# Mutational analysis of a minibinder against glutaredoxin arsenate reductase

The site considered here, on glutaredoxin arsenate reductase from Cyanophyceae, poses a problem of mixed chemistry. Its loops and strands place nonpolar side chains beside acidic ones and exposed peptide groups, so a binder must cover the former without stranding the latter away from water or a hydrogen-bond partner.

Target sequence: MKKVMFVCKRNSCRSQMAEGFAKTLGAGKIAVTSCGLESSRVHPTAIAMMEEVGIDISGQTSDPIENFNADDYDVVISLCGCGVNLPPEWVTQEIFEDWQLEDPDGQSLEVFRTVRGQVKERVENLIAKIS

Starting binder, 82 residues in three helices: ESRLFRKAKRKFRVFKRDVEKYKRARNSNMIIRVYNYLREELIKIAEEIEEKGLENAEEYIREIEEMLEEMEKLYKEALAAQ

Predicted starting complex, target first:
């Protein structure tokens, strides 16, 4: 079973939505977590946006990357174009991708939903590739 | 092949991917960080191969030294292009 880490700057929006989709769509196929360059909180708007599509992420947590060991993961995904700021052990994985999705924090719900849809599509493709 | 030697080859392959990526992005900081990290990783693997006394250890170590030479060449070329 492949272990997948999703990374953002704050682990509040994009990586939380990615974790939610990946846990739901990849249930029984992959092990999923998320973290950030900084810890914060799961953004209330991200919770609301995922609830719209039937996924409850309110029990997820925002955790700093320092809590995790890169050797424990098979796949590392940056959502934010922040790969340049990640510790090198995280970006030098054989399967590393940087999706460079727009930060929806502080923007309209329309932008948030667009980014949510982009996250979903990317997660679906990832699961198909690594399963 | 040894599991350790296959690991070295994977890290060398990752280096070649990443040095080109960060060269194109004009990101000298990441070029330096990735090089220093992966160079140390290959050195550690060569040391482990020697310590374990693996069959064909001398050949594996020689090949890893060639990888390290090529990594240094690519690293210097990428920095010079910045």
């Amino acid at each position: 079973m492949k272990k997948v880490m999703f990374v953002c700057k704050r682990n509040s929006c994009r990586s939380q939505m990615a974790e939610g989709f990946a846990k739901t769509l990849g249930a029984g196929k992959i092990a999923v977590t998320s973290c950030g360059l900084e810890s914060s909180r799961v953004h209330p708007t991200a919770i609301a946006m995922m609830e719209e599509v039937g996924i409850d992420i309110s029990g997820q947590t925002s955790d700093p990357i320092e809590n995790f060991n890169a050797d424990d993961y098979d796949v590392v995904i940056s959502l934010c174009g922040c790969g340049v700021n990640l510790p090198p052990e995280w970006v030098t994985q054989e399967i590393f991708e940087d999706w460079q999705l727009e930060d929806p924090d502080g923007q309209s719900l329309e932008v948030f939903r667009t980014v949510r849809g982009q996250v979903k599509e990317r997660v679906e493709n990832l699961i198909a590739k690594i399963s | 092949e040894s599991r350790l030697f296959r690991k070295a080859k994977r890290k060398f392959r990752v280096f070649k991917r990443d040095v080109e990526k960060y060269k194109r992005a004009r990101n000298s900081n990441m070029i330096i960080r990735v090089y220093n990290y992966l160079r140390e990783e290959l050195i550690k693997i060569a040391e482990e191969i020697e310590e374990k006394g693996l069959e064909n250890a001398e050949e594996y170590i020689r090949e890893i030294e060639e990888m390290l030479e090529e990594m240094e060449k690519l690293y210097k070329e990428a920095l010079a292009a910045q």

All structures and outcomes below are computed predictions, and none is a measurement. Each variant is built on the running best, initially the starting binder, and compared with it. Mutations are always in the binder.

1. The variant changes D to L at position 18, N to S at position 27 and L to F at position 38. Beforehand, D18 grazes target V91 and T92, N27 grazes target V84, and L38 rests against target T92. Following these mutations, the binder is predicted to bind far more weakly. No reliable bound arrangement emerges, so the cause cannot be assigned.

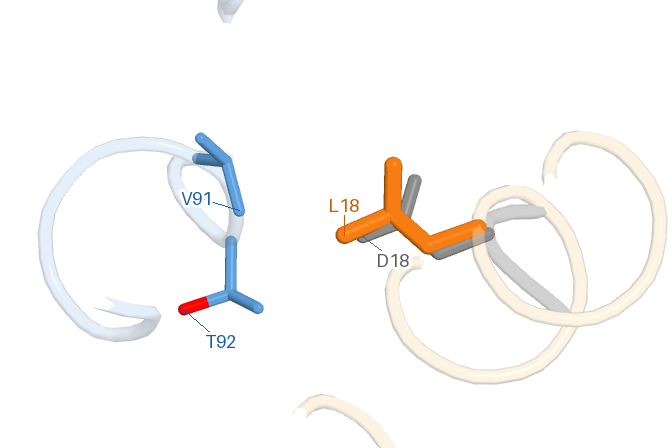
D to L at position 18 near target V91 and T92, overlaid on the earlier pose, with the old side chain gray, the new one orange and target residues blue. Here and below, any dashes link polar atoms that lie close in one sampled model; a bond that most other predictions lack is treated as absent in the text.

2. The mutations are A to E at position 25, N to E at position 27 and A to S at position 81. Only N27, in a loop, reaches the target, brushing its V84. In the prediction, this mutant looks like an improvement, and it becomes the running best. E27 packs against target V84, perhaps through its longer aliphatic stem, while E25 and S81 make no lasting contact. The individual contributions are not separated.

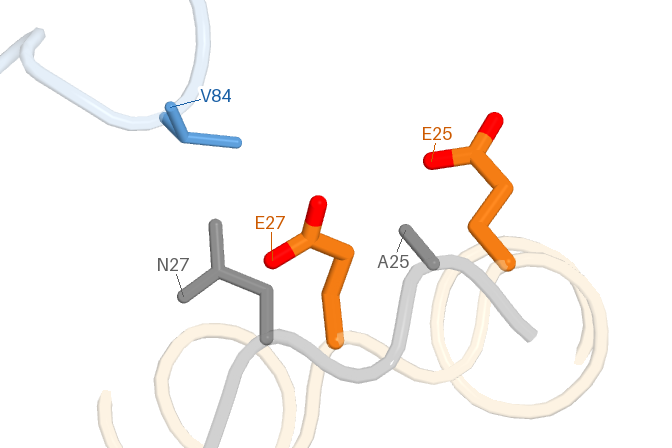
N to E at position 27 and A to E at position 25, with target V84.

3. This variant combines E to Q at position 1, K to Y at position 11 and V to A at position 14. Of the original residues, only V14 in helix 1 contacts the target, at T92. The computed result is a large regression from the running best. The binder cannot be placed with confidence, which leaves the loss unexplained.

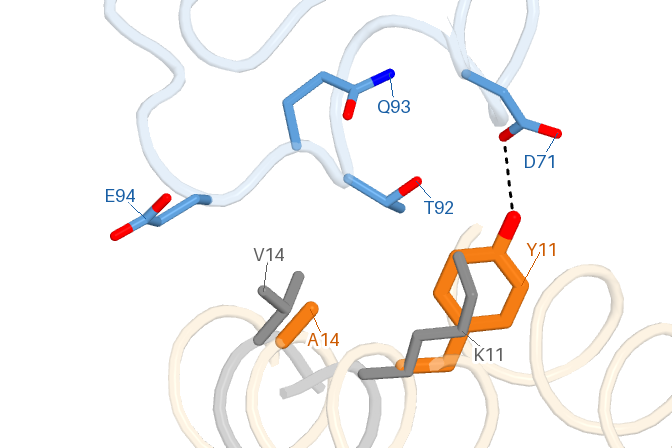
V to A at position 14 and K to Y at position 11, with target D71, T92, Q93 and E94.

4. V to A at position 14 is joined by E to N at position 27 and N to E at position 29. V14 lies against target T92 and E27 against target V84, while N29 has no steady partner. The main finding is that the set greatly weakens the predicted interaction. No dependable complex is available to show why.

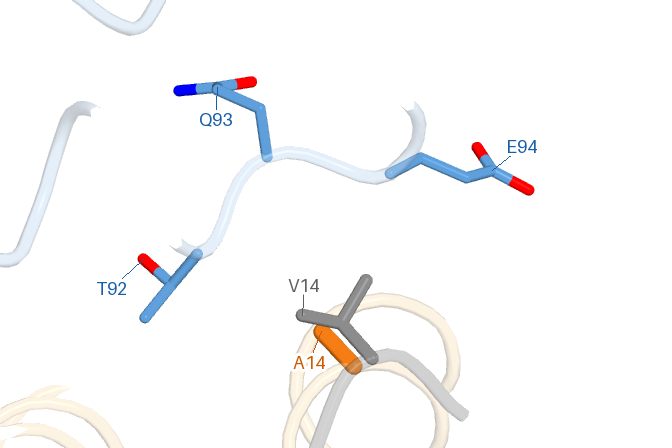
V to A at position 14, with target T92, Q93 and E94.

5. The variant carries K to I at position 21, E to N at position 27 and E to K at position 69. Only E27 has a steady contact, with target V84. The model indicates a much weaker interface. N27 just brushes V84, and neither I21 nor K69 engages the target. So small a change in contacts does not readily explain the size of the loss.

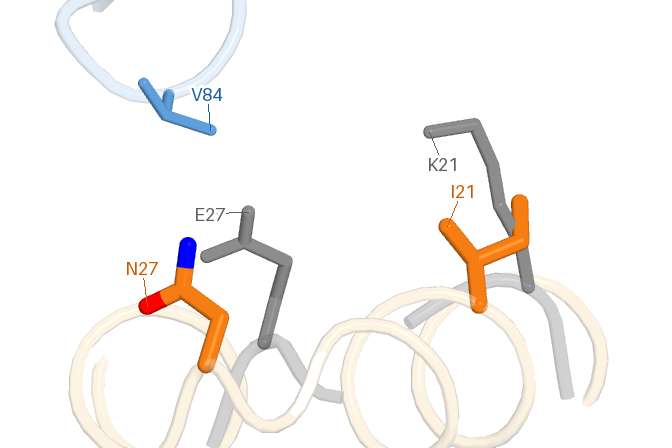
E to N at position 27 and K to I at position 21, with target V84.

6. Helix 1 receives K to Y at position 11, V to A at position 14 and K to I at position 21. V14 touches target T92, and neither lysine has a steady contact. Predicted affinity is improved, and all three mutations are carried forward. Y11 and A14 pack against target T92, and I21 against target F96. Binder R10 gains a hydrogen bond to the target T92 backbone, and binder R17 and D18 meet target F96 and V91, respectively. In helix 2, R33 loses its bond to the target V84 backbone and V34 leaves target T92. A small residue flanked by larger nonpolar groups may seat helix 1 more closely. Each mutation also occurs in a losing variant above, which suggests that the benefit depends on the combination.

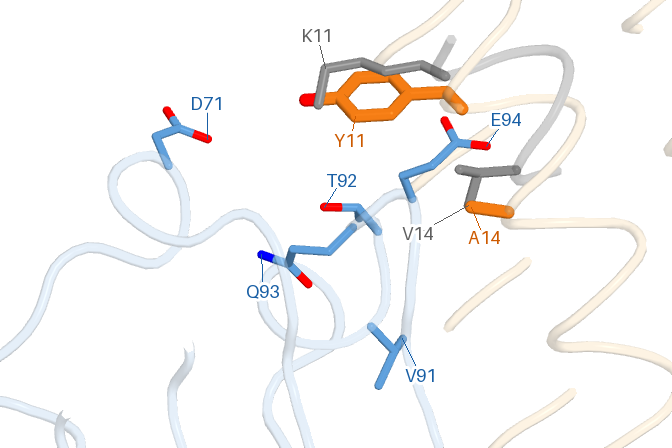
V to A at position 14 and K to Y at position 11, with target D71 and V91 through E94.

7. The mutations are Y to L at position 22, Y to F at position 60 and K to E at position 76. Y22 covers target G83 and V84 and hydrogen-bonds to the G83 backbone; the other two lie off the interface in helix 3. Following these changes, binding is expected to be far weaker. No credible pose results. Loss of the Y22 ring and hydroxyl is a plausible cause, though it is not isolated.

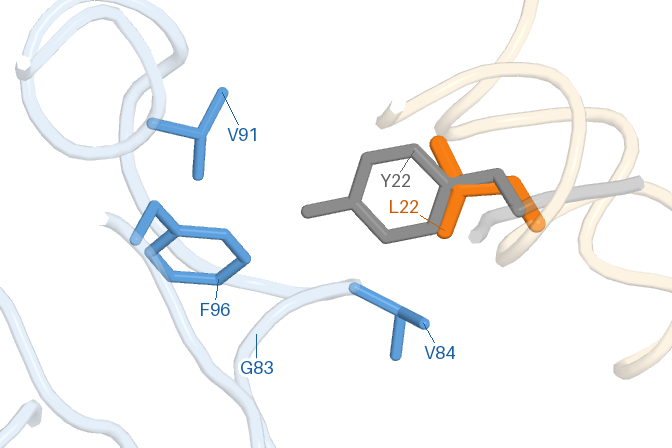
Y to L at position 22, with target G83, V84, V91 and F96.

8. The variant changes A to N at position 14, D to M at position 18 and E to N at position 25. A14 touches target T92, D18 touches target V91, and E25 hydrogen-bonds to target Q100 near the like-charged target D98. As modelled, the mutant looks like a large step backward. N14 bonds to the target backbone at V91 and Q93, N25 does so at G81, and M18 spreads over target G83, V84, V91 and F96. However, binder R17 loses its bonds to V91 and Q93, and binder R13 trades its salt bridge with target E94 for a backbone bond. The new contacts may displace more valuable ones.

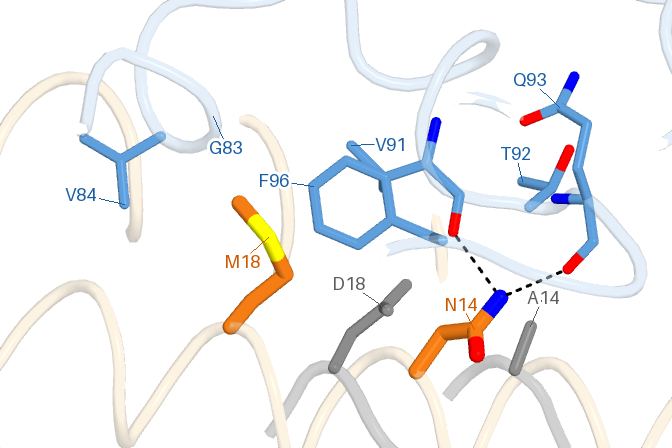
D to M at position 18 and A to N at position 14, with target G83, V84, V91, T92, Q93 and F96.

9. Helix 1 receives R to Y at position 10, R to H at position 13 and R to F at position 17. R10 bonds to the target T92 backbone, R13 pairs with target E94, and R17 bonds to the target backbone at V91, Q93 and E94. The prediction is a severe regression from the running best. No pose is trustworthy, plausibly because these rings cannot reproduce the charge, reach and hydrogen bonding of arginine.

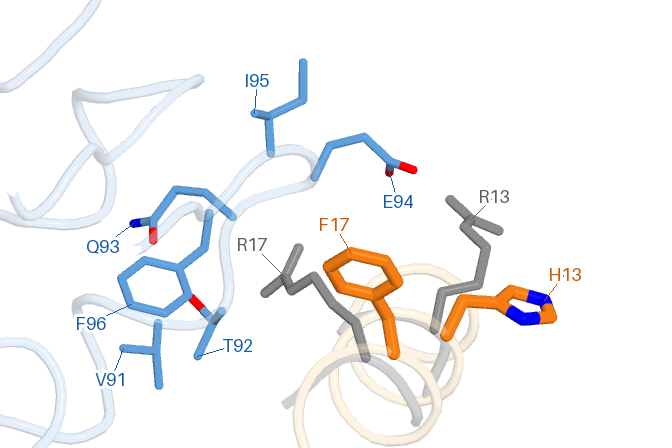
R to F at position 17 and R to H at position 13, overlaid on the earlier pose, with target V91 through F96.

10. The mutations are Y to F at position 11, D to P at position 18 and V to A at position 34. Y11 rests on target T92 and D18 on target V91, which V34 also grazes. The central result is a much weaker computed interaction. F11 disengages, P18 and A34 only skim the target, and binder R10, R13 and R17 each lose a polar contact. Proline, which lacks an amide hydrogen, may distort the helix that presents them.

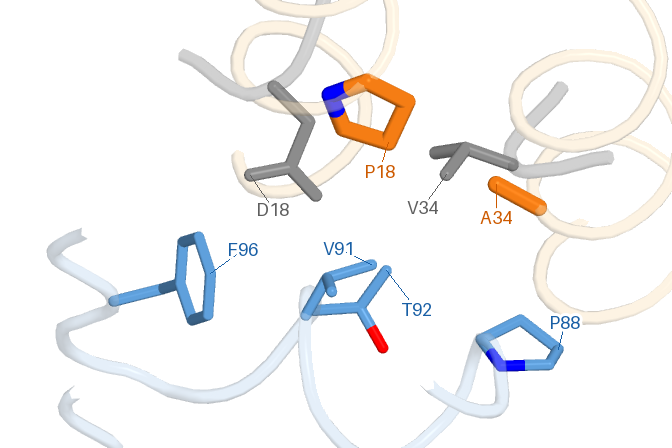
D to P at position 18 and V to A at position 34, with target P88, V91, T92 and F96.

11. This variant combines D to R at position 18, E to N at position 27 and V to I at position 34. D18 and, marginally, V34 contact target V91, while E27 contacts target V84. According to the model, the interface weakens sharply. R18 packs against target V91 and F96 and I34 against target P88, while N27 scarcely reaches V84. Binder R17 loses F96 and its backbone bonds to target V91 and E94, possibly because an adjacent arginine crowds or repels it.

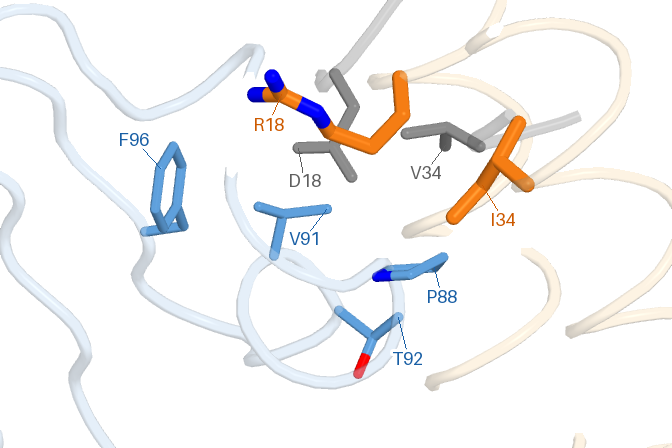
D to R at position 18 and V to I at position 34, with target P88, V91, T92 and F96.

12. The variant carries R to N at position 17, E to K at position 27 and R to G at position 33. R17 bonds to the target backbone and lies on target F96, E27 meets target V84, and R33 meets target P88. Predicted affinity is severely compromised, and no convincing complex forms. Asparagine is probably too short to replace R17, and glycine may also loosen helix 2.

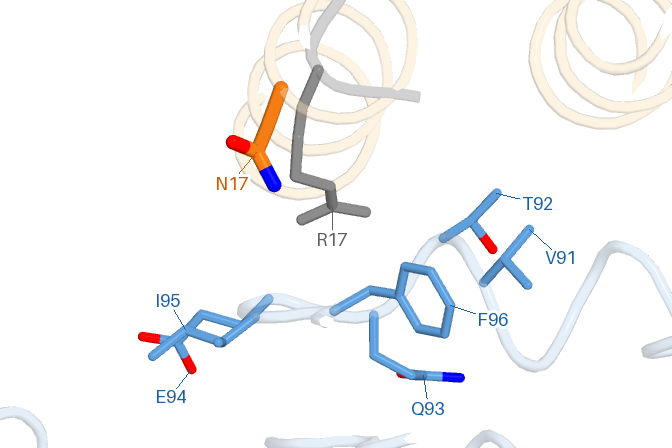
R to N at position 17, with target V91 through F96.

13. The sole mutation is D to I at position 18, where the aspartate sits against target V91. Following this change, the binder is predicted to bind far more weakly. I18 contacts target V91 and F96, and binder M30 and R33 gain contacts with target V91 and V84, respectively. Meanwhile binder R17 leaves F96, and binder Y22 loses its hold on target G83. The small, charged aspartate may therefore matter for keeping its neighbors in place, despite facing nonpolar surface.

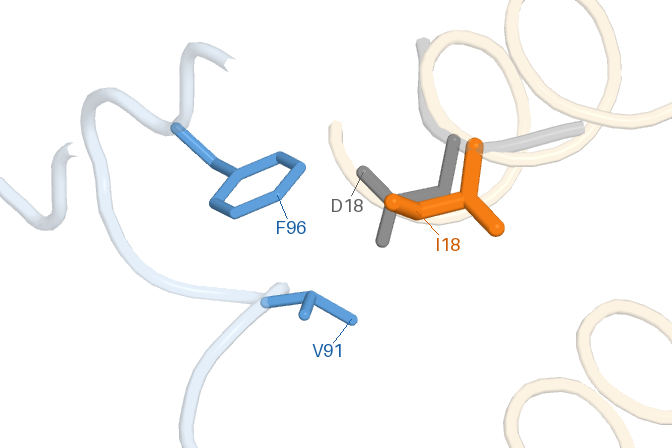
D to I at position 18, with target V91 and F96.

14. The mutations are Y to Q at position 11, R to W at position 17 and E to H at position 25. Y11 contacts target T92, R17 engages the target backbone and F96, and E25 bonds to target Q100. In the model, this mutant looks like a major setback. Its placement is unresolved. Tryptophan could cover F96 but is unlikely to replace the hydrogen bonds of a guanidinium group, and the other mutations may contribute.

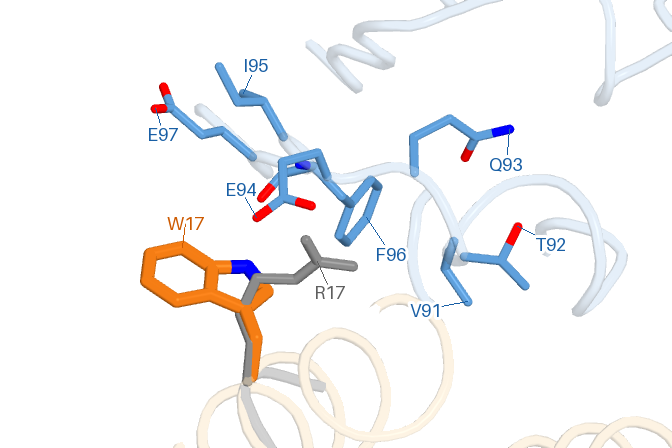
R to W at position 17, overlaid on the earlier pose, with target V91 through E97.

15. The variant changes D to L at position 18, Y to L at position 22 and I to L at position 31. D18 touches target V91, Y22 engages target G83 and V84, and I31 has no steady target contact. The computed outcome is a steep regression from the running best. L18 retains V91, which binder M30 also reaches, but L22 and L31 have no target partner. Binder R10 and R17 each lose a backbone bond, and R17 leaves target F96, suggesting that helix 1 is less well seated.

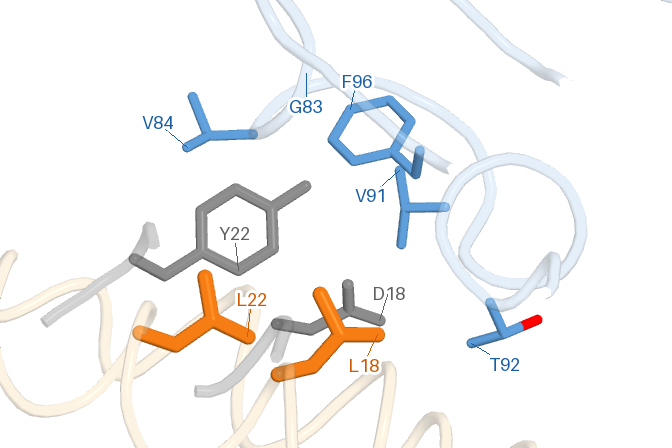
Y to L at position 22 and D to L at position 18, with target G83, V84, V91, T92 and F96.

16. The sole mutation is E to N at position 27, restoring the starting loop residue where glutamate lies against target V84. The point to note is that it strengthens the predicted interaction, and the variant becomes the running best. N27 lightly touches target N85, binder E25 exchanges its hydrogen bond to target Q100 for packing, and binder R33 eases off target P88. These contacts do not explain the gain, although removing a negative charge near an acidic site may help in this background.

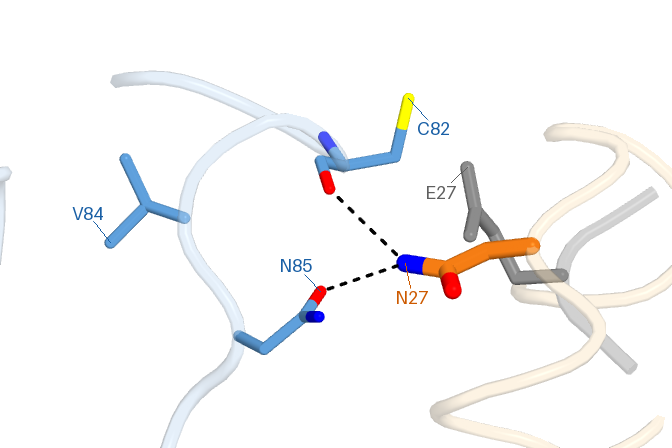
E to N at position 27, with target C82, V84 and N85.

17. Helix 2 receives R to Y at position 33, where the arginine skims target N85, L86, P87 and P88. The model reports a far weaker interface, with no well-defined pose. Such light contacts hardly account for the loss; the charge or flexibility of arginine may matter, or the ring may fit poorly against this loop.

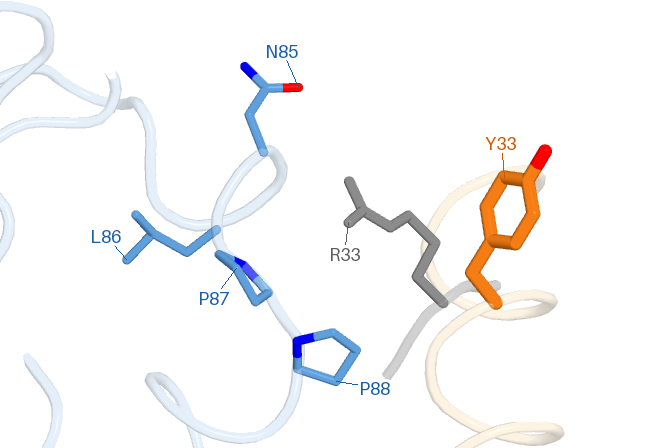
R to Y at position 33, with target N85 through P88.

18. Helix 2 receives E to K at position 47, a site with no steady target contact. Predicted affinity is essentially unaltered, and the mutation is not retained. K47 also stays clear of the target, which probably explains why the charge reversal is tolerated.

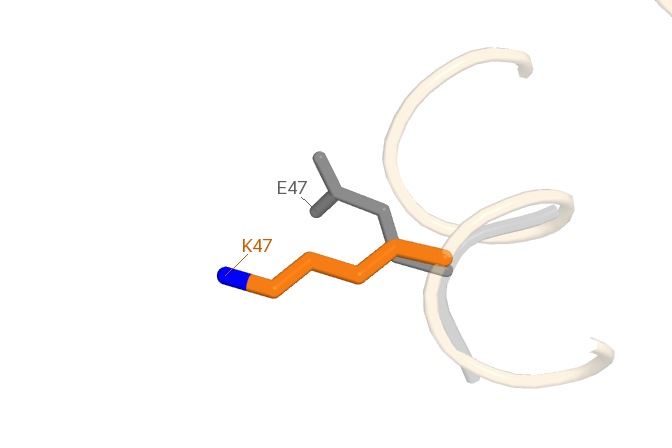
E to K at position 47, with no target residue near enough to be drawn.

19. The mutations are R to N at position 10, Y to H at position 11 and M to Q at position 30. R10 bonds to the target T92 backbone and lies along target E94, Y11 rests on T92, and M30 meets target N85. Following these changes, binding is predicted to be weaker. Q30 keeps N85 and adds a bond to the target L86 backbone, and binder L38 reaches T92. However, N10 disengages, H11 only brushes T92, and binder R13 loses its salt bridge. The losses on helix 1 appear to outweigh the gains on helix 2.

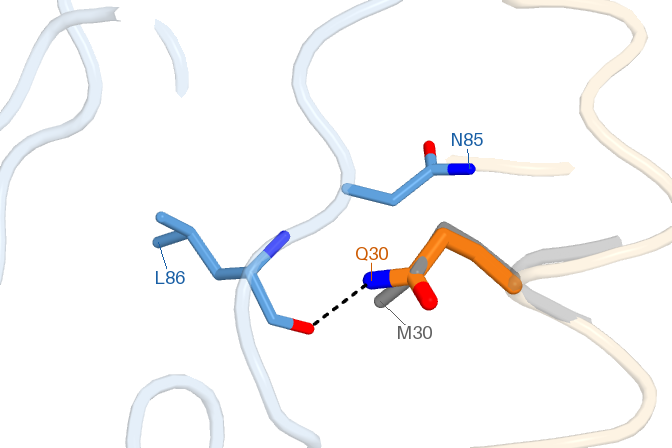
M to Q at position 30, with target N85 and L86.

The best design overall is variant 16, which has a confidently modelled interface and is predicted to bind far better than the starting binder. It differs from the start in carrying Y11, A14, I21, E25 and S81.

Final sequence: ESRLFRKAKRYFRAFKRDVEIYKRERNSNMIIRVYNYLREELIKIAEEIEEKGLENAEEYIREIEEMLEEMEKLYKEALASQ

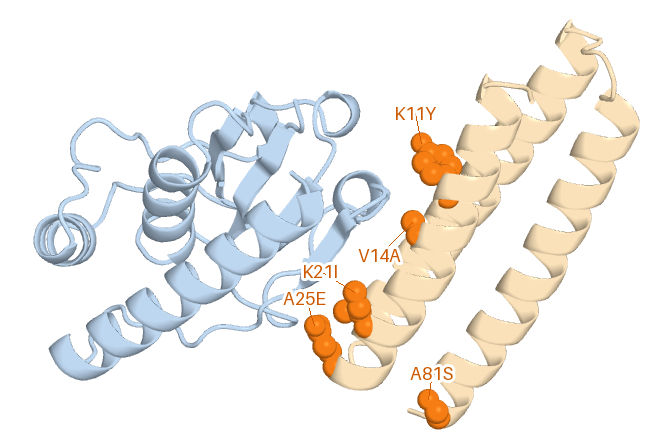
The whole final complex, with the target pale blue, the binder pale orange and side chains that differ from the start as orange spheres.

For this target, the predictions favor a helix that presents long, cationic hydrogen-bond donors to the target segment from V91 to E94. Binder R10 and R17 bond to its backbone, and R13 pairs with target E94. Packing surrounds these bonds: aromatic Y11 and small A14 meet target T92, while I21 and Y22 cover target F96. The choices at positions 11, 14 and 21 are supported only as a set. Aspartate is favored at position 18, against target V91, and neutral asparagine is preferred to glutamate at position 27 in the final background. On helix 2, arginine is preferred to tyrosine at position 33, M30 meets target N85, and Y37, which is never varied, covers target P88, E89 and T92.

The predictions disfavor variants that replace the interface arginines, exchange Y22 for leucine, or put proline or a bulkier side chain at position 18, although most of these changes occur alongside others. Above all, added contact is not expected to help when it costs the helix 1 arginines their hold on the target.